A minibinder against chorismate pyruvate-lyase from Tolumonas

The target was chorismate pyruvate-lyase from Tolumonas, an enzyme that converts chorismate to 4-hydroxybenzoate and pyruvate.

Target sequence, possibly one domain of the protein: MSKVNHGSLSTLTPQGRLLPYTGHLDALCWSSAAALPLKKAQTDWLLFSGSLTARLQQHTDALSLQLLTSGWQPDEQIPGRLVRQVLLSDGQHPWIWGLTQVDASQLQQEADLLHWSAQPLGVLLFAEEQASVRQFEIADFAASAEFCSMLPQWGCSVRRPLWGRRSVLQFRSCRLLLTEVFLPEHPMYGV

The site centered on a target strand running through S64, L65, Q66, L67 and S70. Around it lay a loop bearing Q15 and R17, a helix bearing Q57, the strand residue R84, and a largely nonpolar helical patch from L121 to L125.

Starting binder, 65 residues: MITLTLKTPDGTGEATLIPVRDDDGRVTEFLPLIIRPFKGSLLTEALIDEAERRAREELAEYRRQ

Folding the sequences together gives this model.
């Protein structure tokens, strides 16, 4: 281990990195918000179409970003798809697990992969500000034992239900598939 | 791990970088593990981009060694 300044290593890999989620999402039951028993505050957060990062920073002055996967690398099980995972955290409490995917139907040629993989992380994470219309599907991630097994490893408590949303975001010439899980410590679950 | 101070026109913060190694133990990239703005600054697009730029610089410096 090289020279290091860090707090706790108990939640990190031997390399000092939190593990990403590597399971499937298509087995979850995705539905409209209207079909789910959401509280008012939960509906307000889950259907918010603006910059989630900007809104989170109205609730904390300590928002930080943790990368779970390196850059835009293909998922080994889904050739031609680029993925990136992050945690947005208030101090040591993760609030959002975020997944950005480039829609595989748009990756017809190697040149498209190379061009898209060169996009800076910050540009892609804030692309939400340019969206004109968003449609959200919601799922209860507590139904996935595989996903829930990650929660302790990320320093999260366990919760049921555990709400996540997905949407397609048009960004320049491409459609981004965004998936965001509102983790148990997120303020929408509070009183 | 390497901790770096980030300076951008929009604000300041720190990045914690971690080396990613291949099977031979050679560093193949530095990954921004944590990007944290300092008090008075926000997590912005510019701060994240600067962390990634600094990570690439660390890899280039490593390769020159």

Every structure and binding outcome described here was computed, and none was measured.

In the starting model, the binder's third strand paired with the target strand through backbone hydrogen bonds, from binder L33 to target L67 and from binder I35 to target L65. The binder's helix laid E45, I48 and E52 against the nonpolar patch. Each step was compared with the parent sequence, meaning the best design up to that point. Substituted positions always refer to the binder.

The first step changed F to W at position 30, in the third strand. Due to this substitution, the interaction was predicted to be severely undermined. Binder F30 had made no steady contact with the target, and the variant could not be placed on the target with confidence. No lost contact explained the result, though the larger ring may have been hard to accommodate among the neighbors it had in this sequence. The parent was kept.

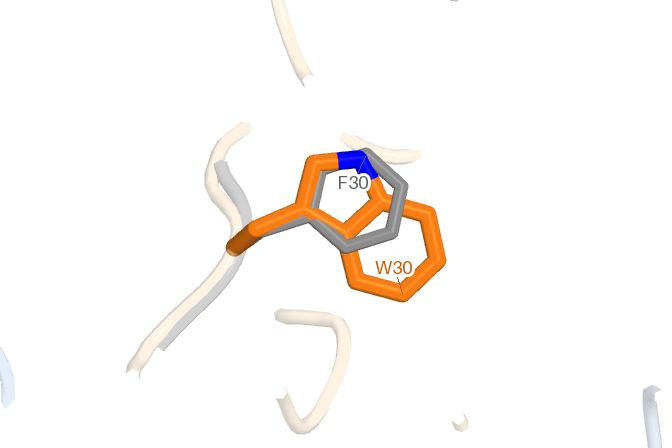
F to W at position 30, laid onto the parent's pose, with the old side chain gray and the new one orange; target residues, blue elsewhere, are too distant to be drawn. Each close-up shows one of several predicted models, with close polar atoms joined by dashes; only those that persist from model to model count as bonds in the text.

The second step combined I to A at position 35, E to G at position 45 and E to D at position 52. The verdict was a greatly impaired predicted binder, with no reliable pose, and it was set aside. In the parent, binder I35 had rested against target L65, and binder E45 against target G122, V123 and F126. Binder E52 had formed a salt bridge with target R84 and a hydrogen bond to the backbone of target L121. Each substitution shortened a contacting side chain, and glycine also tends to weaken a helix, so the blame could not be divided.

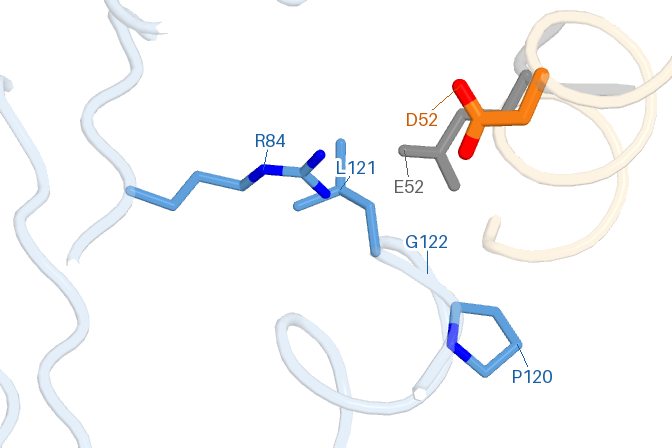
E to D at position 52, laid onto the parent's pose, beside target R84, P120, L121 and G122.

The third step introduced I to G at position 48 and E to T at position 52, both in the helix. The predicted change in binding was a large decrease, and the parent stood. Binder I48 had covered target L65, L121 and G122, where the strand meets the nonpolar patch. Glycine would leave that surface unfilled, while threonine has neither the reach nor the charge to pair with target R84. Either loss could explain why no dependable pose emerged.

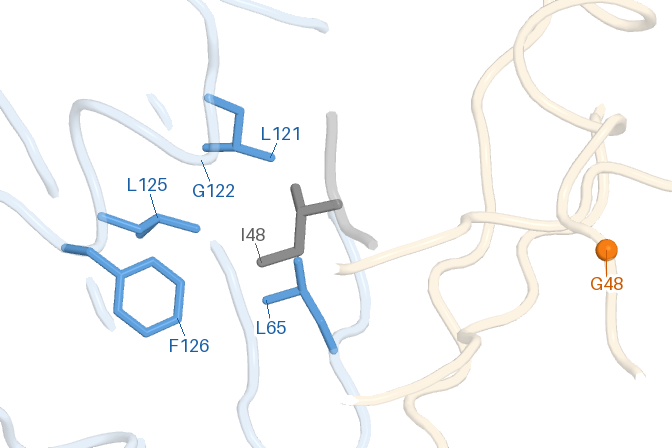
I to G at position 48, laid onto the parent's pose, facing target L65, L121, G122, L125 and F126.

In the fourth step, L to A at position 31 came with I to T at position 34. With these strand substitutions, the modelled interaction was reinforced, and the variant became the parent sequence. Binder L31 had lain against target R17, L67 and S70, whereas alanine only grazed R17. Binder I34 had leaned on target Q66, whereas threonine lightly brushed L65 and Q66. The thinner contacts did not explain the gain. Smaller side chains may have let the strands settle together, but neither substitution was tested alone.

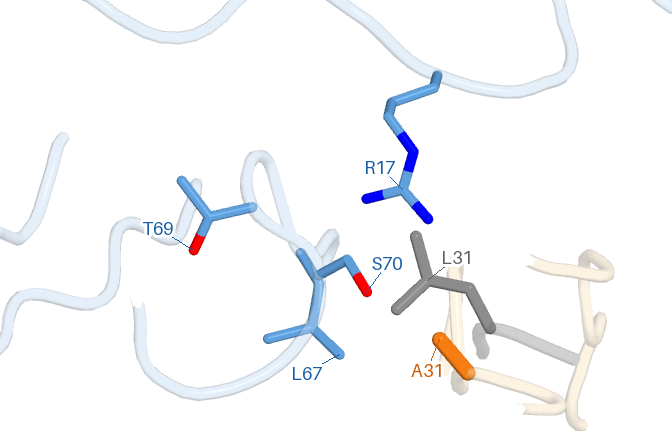
L to A at position 31, near target R17, L67, T69 and S70.

The fifth step made A to L at position 31, D to E at position 49 and Q to K at position 65. The resulting binder was predicted to be impaired and was not retained. The restored leucine again met target R17, L67 and S70. In the helix, binder D49 had rested on target P120, but the longer glutamate met Q119 instead. Position 65 stayed clear of the target. The pose shifted, and binder E45 lost target V123. The result was consistent with a preference for alanine at position 31, without isolating it.

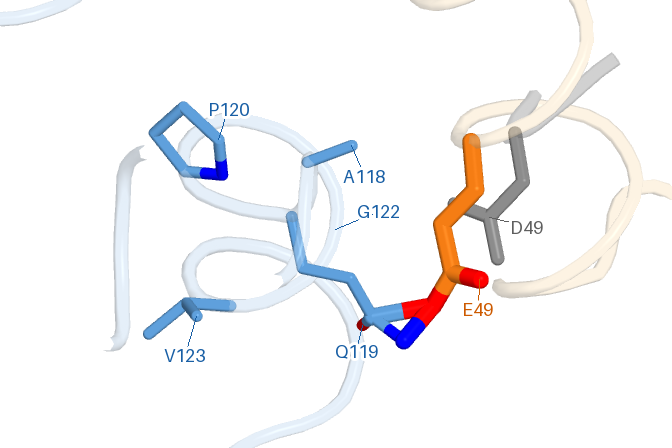
D to E at position 49, beside target A118, Q119, P120, G122 and V123.

The sixth step changed T to N at position 34. Predicted binding decreased, so threonine stayed. Its light touch on target L65 and Q66 gave way to an equally light one on S64 and L65. In the shifted pose, binder E29 and E45 gained salt bridges to target R17 and R84 respectively, and binder A31 settled against R17, while E45 lost target V123. Threonine and the original isoleucine both branch at the beta carbon and suit a strand. Asparagine suits one less well, which may have outweighed the new charge pairs.

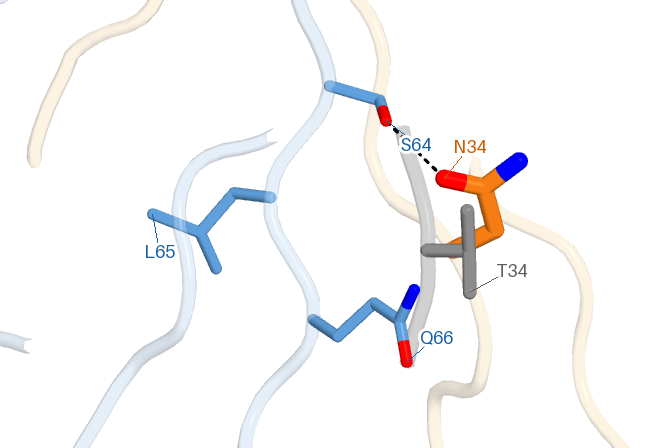
T to N at position 34, next to target S64, L65 and Q66.

The seventh step paired P to S at position 19 with R to Y at position 36. Owing to this pair, the computed interaction was badly undermined, and the parent was kept. Binder P19, in the second strand, had no steady target contact, while binder R36 had lain against target S64 at the end of the paired strands. The variant had no trustworthy pose. A rigid ring may have fitted poorly in place of a flexible arginine, or the fold may have depended on the proline.

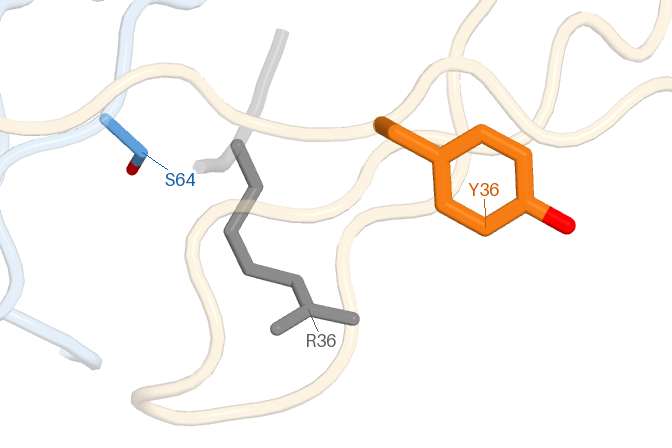
R to Y at position 36, laid onto the parent's pose, beside target S64.

The eighth step brought E to D at position 29, I to L at position 35 and I to E at position 48. This variant was judged a far poorer binder in prediction, lacked a credible pose, and was dropped. Binder E29 had only skimmed target S70, and binder I35 had bonded to target L65 through its backbone, as leucine also could. Binder I48, however, had been seated among target L65, L121, G122 and F126. Burying a carboxylate there would be costly, which made position 48 the likeliest cause.

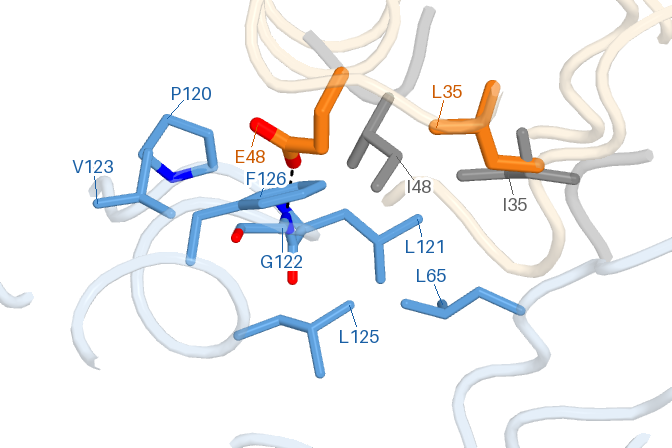
I to E at position 48 and I to L at position 35, with target L65, L121, G122, L125 and F126.

The ninth step joined I to L at position 35, L to E at position 42 and Q to I at position 65. The expected effect on binding was a decrease, leaving the parent in place. Binder L35 kept the backbone bond to target L65, so leucine was compatible with strand pairing. In the loop, binder L42 had rested on target Q57, whereas glutamate scarcely reached A54 and Q57, a possible source of the loss. Position 65 again made no steady contact. As the pose moved, binder E29 paired with target R17, and binder E45 traded target V123 and F126 for L125 and a salt bridge to R84.

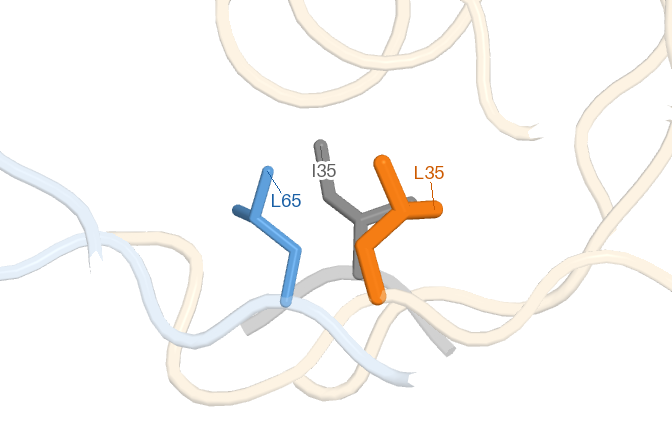
I to L at position 35, opposite target L65.

The tenth step made D to Y at position 24, L to K at position 33 and E to N at position 52. These substitutions undermined the predicted interaction and were not carried forward. Position 24 remained off the interface. Binder K33 preserved the backbone bond to target L67 but lost the leucine's packing against target G16 and R17, where a positive charge would be an unwelcome neighbor. Binder N52 gave up the glutamate's contacts with target P120 and L121 and only brushed L67. The shifted pose brought binder L42 onto target A54 and paired binder E45 with target R84, apparently without making up the difference.

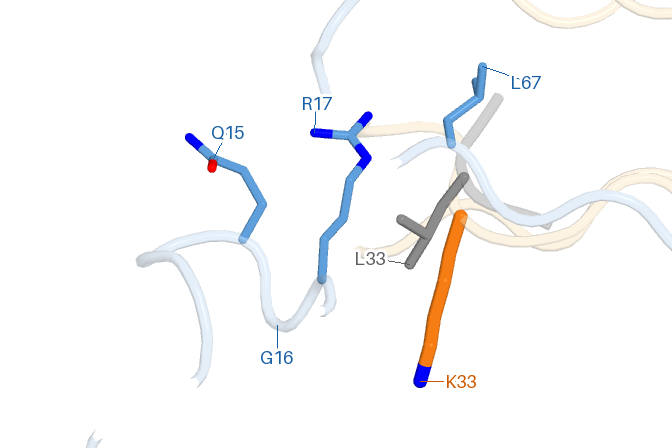
L to K at position 33, near target Q15, G16, R17 and L67.

The eleventh step changed G to W at position 25, in a loop. The model's verdict was a severely impaired binder with no convincing pose, and glycine was retained. Binder G25 had no steady target contact, so the interface offered no explanation. Glycine can adopt backbone angles that are unfavorable for other residues, and the loop may have needed that freedom.

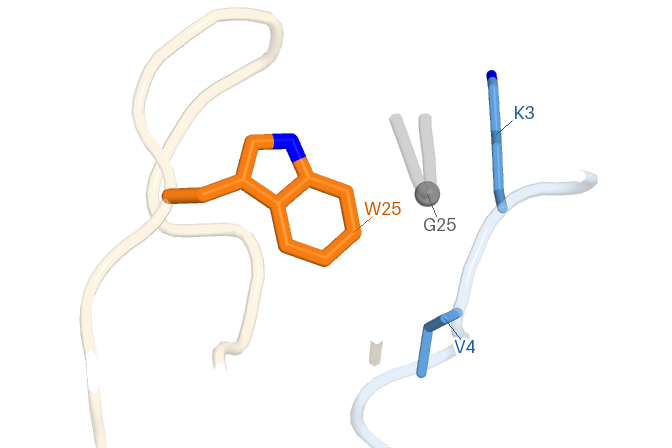
G to W at position 25, laid onto the parent's pose, with target K3 and V4.

The twelfth step changed P to A at position 32. The computed change in binding was an increase, and this variant became the parent sequence. Binder P32 had pressed against target L67, which alanine touched only lightly. The pose adjusted, and neighboring binder L33 moved its packing from target R17 to L67. Proline restricts the backbone and lacks an amide hydrogen, so its removal plausibly allowed a more regular strand beside the target's.

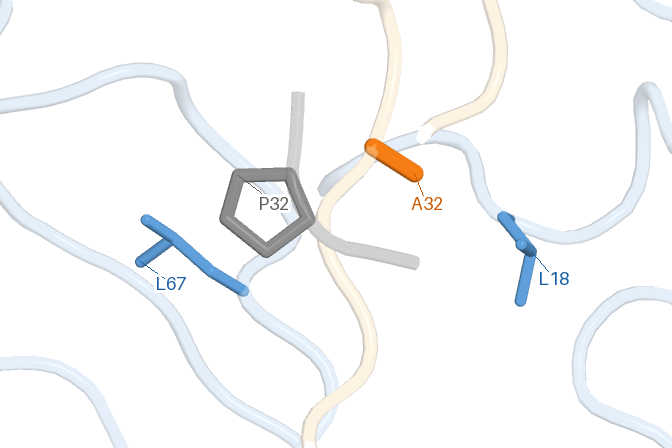
P to A at position 32, with the old binder laid onto the new pose, near target L18 and L67.

The thirteenth step combined R to I at position 21, L to M at position 42 and E to R at position 52. Through these substitutions, the modelled interaction was greatly undermined, and the parent stood. Binder I21 made a faint new contact with target Q15, and binder M42 lay against target A54 as well as Q57. Binder R52, however, lost the salt bridge to target R84 and the hydrogen bond to the L121 backbone, with nothing steady in their place. The pose shifted, separating binder L33 from the side chain of target L67 and binder E45 from target V123. Charge reversal beside R84 was the most plausible cause.

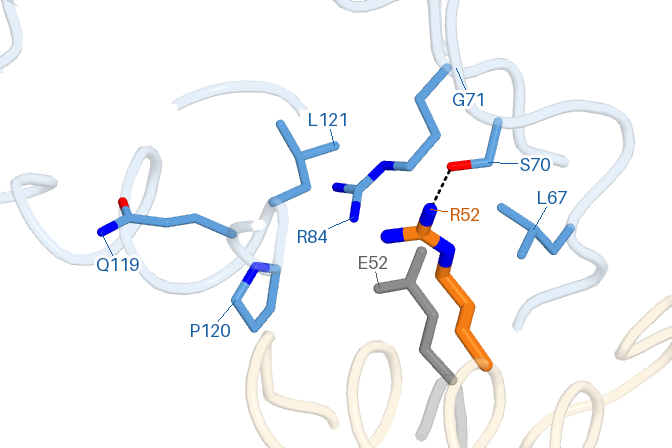
E to R at position 52, among target L67, S70, R84, P120 and L121.

The fourteenth step introduced F to Y at position 30, L to F at position 42 and R to Y at position 63. The outcome was a weaker predicted binder, which was set aside. Binder F30 had by now been grazing target S70, but tyrosine made no steady contact. Binder F42 rested on target Q57 just as leucine had, and position 63 stayed away from the target. Binder L33 lost its packing on target L67, which may have mattered, although no single substitution could be held responsible.

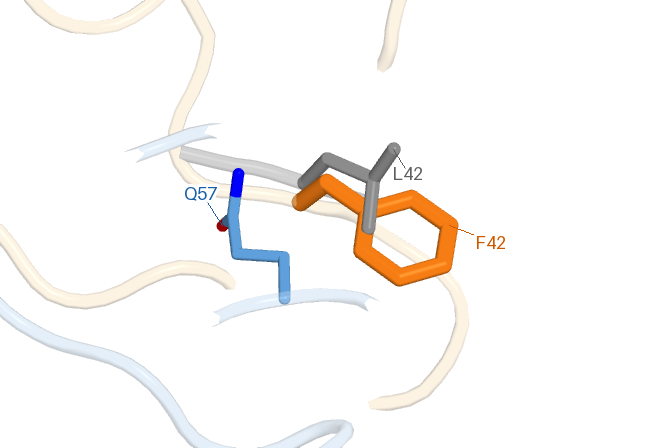
L to F at position 42, against target Q57.

The fifteenth step made E to D at position 29, F to W at position 30 and Y to L at position 62. Predicted binding increased, and all three were carried forward. Binder D29 formed a salt bridge with target R17, where the glutamate had no steady partner. Binder W30 left the phenylalanine's slight contact with target S70 to pack against L67 and hydrogen-bond to its backbone, something an indole NH permits. Position 62 remained outside the interface. In the new pose, the backbones of binder S41 and L43 bonded to target Q57 and T53 respectively, and binder E45 paired with target R84. Packing was lost between binder I35 and target L65, binder L42 and target Q57, and binder E45 and target V123. Tryptophan at position 30 had fared very badly in the first step, so its value apparently depended on context, perhaps the alanines now at positions 31 and 32 or its companion substitutions.

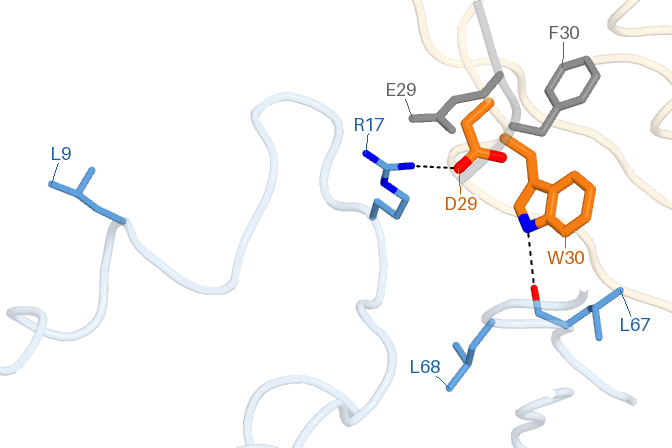
F to W at position 30 and E to D at position 29, with target L9, R17, L67 and L68.

This variant was the best design overall, with a confidently modelled interface and far better predicted binding than the start. It carried D29, W30, A31, A32, T34 and L62.

Final sequence: MITLTLKTPDGTGEATLIPVRDDDGRVTDWAALTIRPFKGSLLTEALIDEAERRAREELAELRRQ

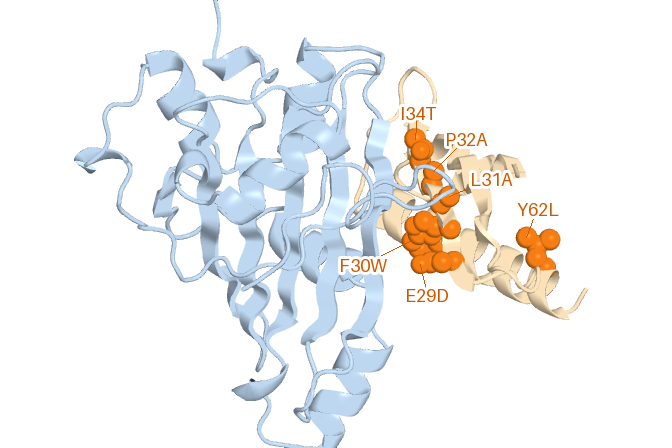
The final complex, with the target pale blue, the binder pale orange, and side chains that differ from the start as orange spheres.

For this target, the predictions favored a binder strand whose backbone paired with target L67 and L65 at positions 33 and 35. They favored leucine at 33, a beta-branched residue at 34 and alanine rather than proline at 32. Alanine at 31, tryptophan at 30 against target L67 and aspartate at 29 beside target R17 were favored only as parts of combinations. Beyond the strand, the best model kept binder R36 on target S64 and leucines at 42 and 43, the latter anchored to target T53 and Q57 through its backbone. The helix offered nonpolar I48 to target L65, and acidic E45, D49 and E52 to target R84.

The predictions disfavored asparagine at 34 and tryptophan in place of the loop glycine at 25. They also went against every variant that put glycine or a charge at 48, lysine at 33, or a shorter or positive side chain at 52, although those substitutions never came alone. Extra side-chain contacts and salt bridges did not by themselves ensure better predicted binding.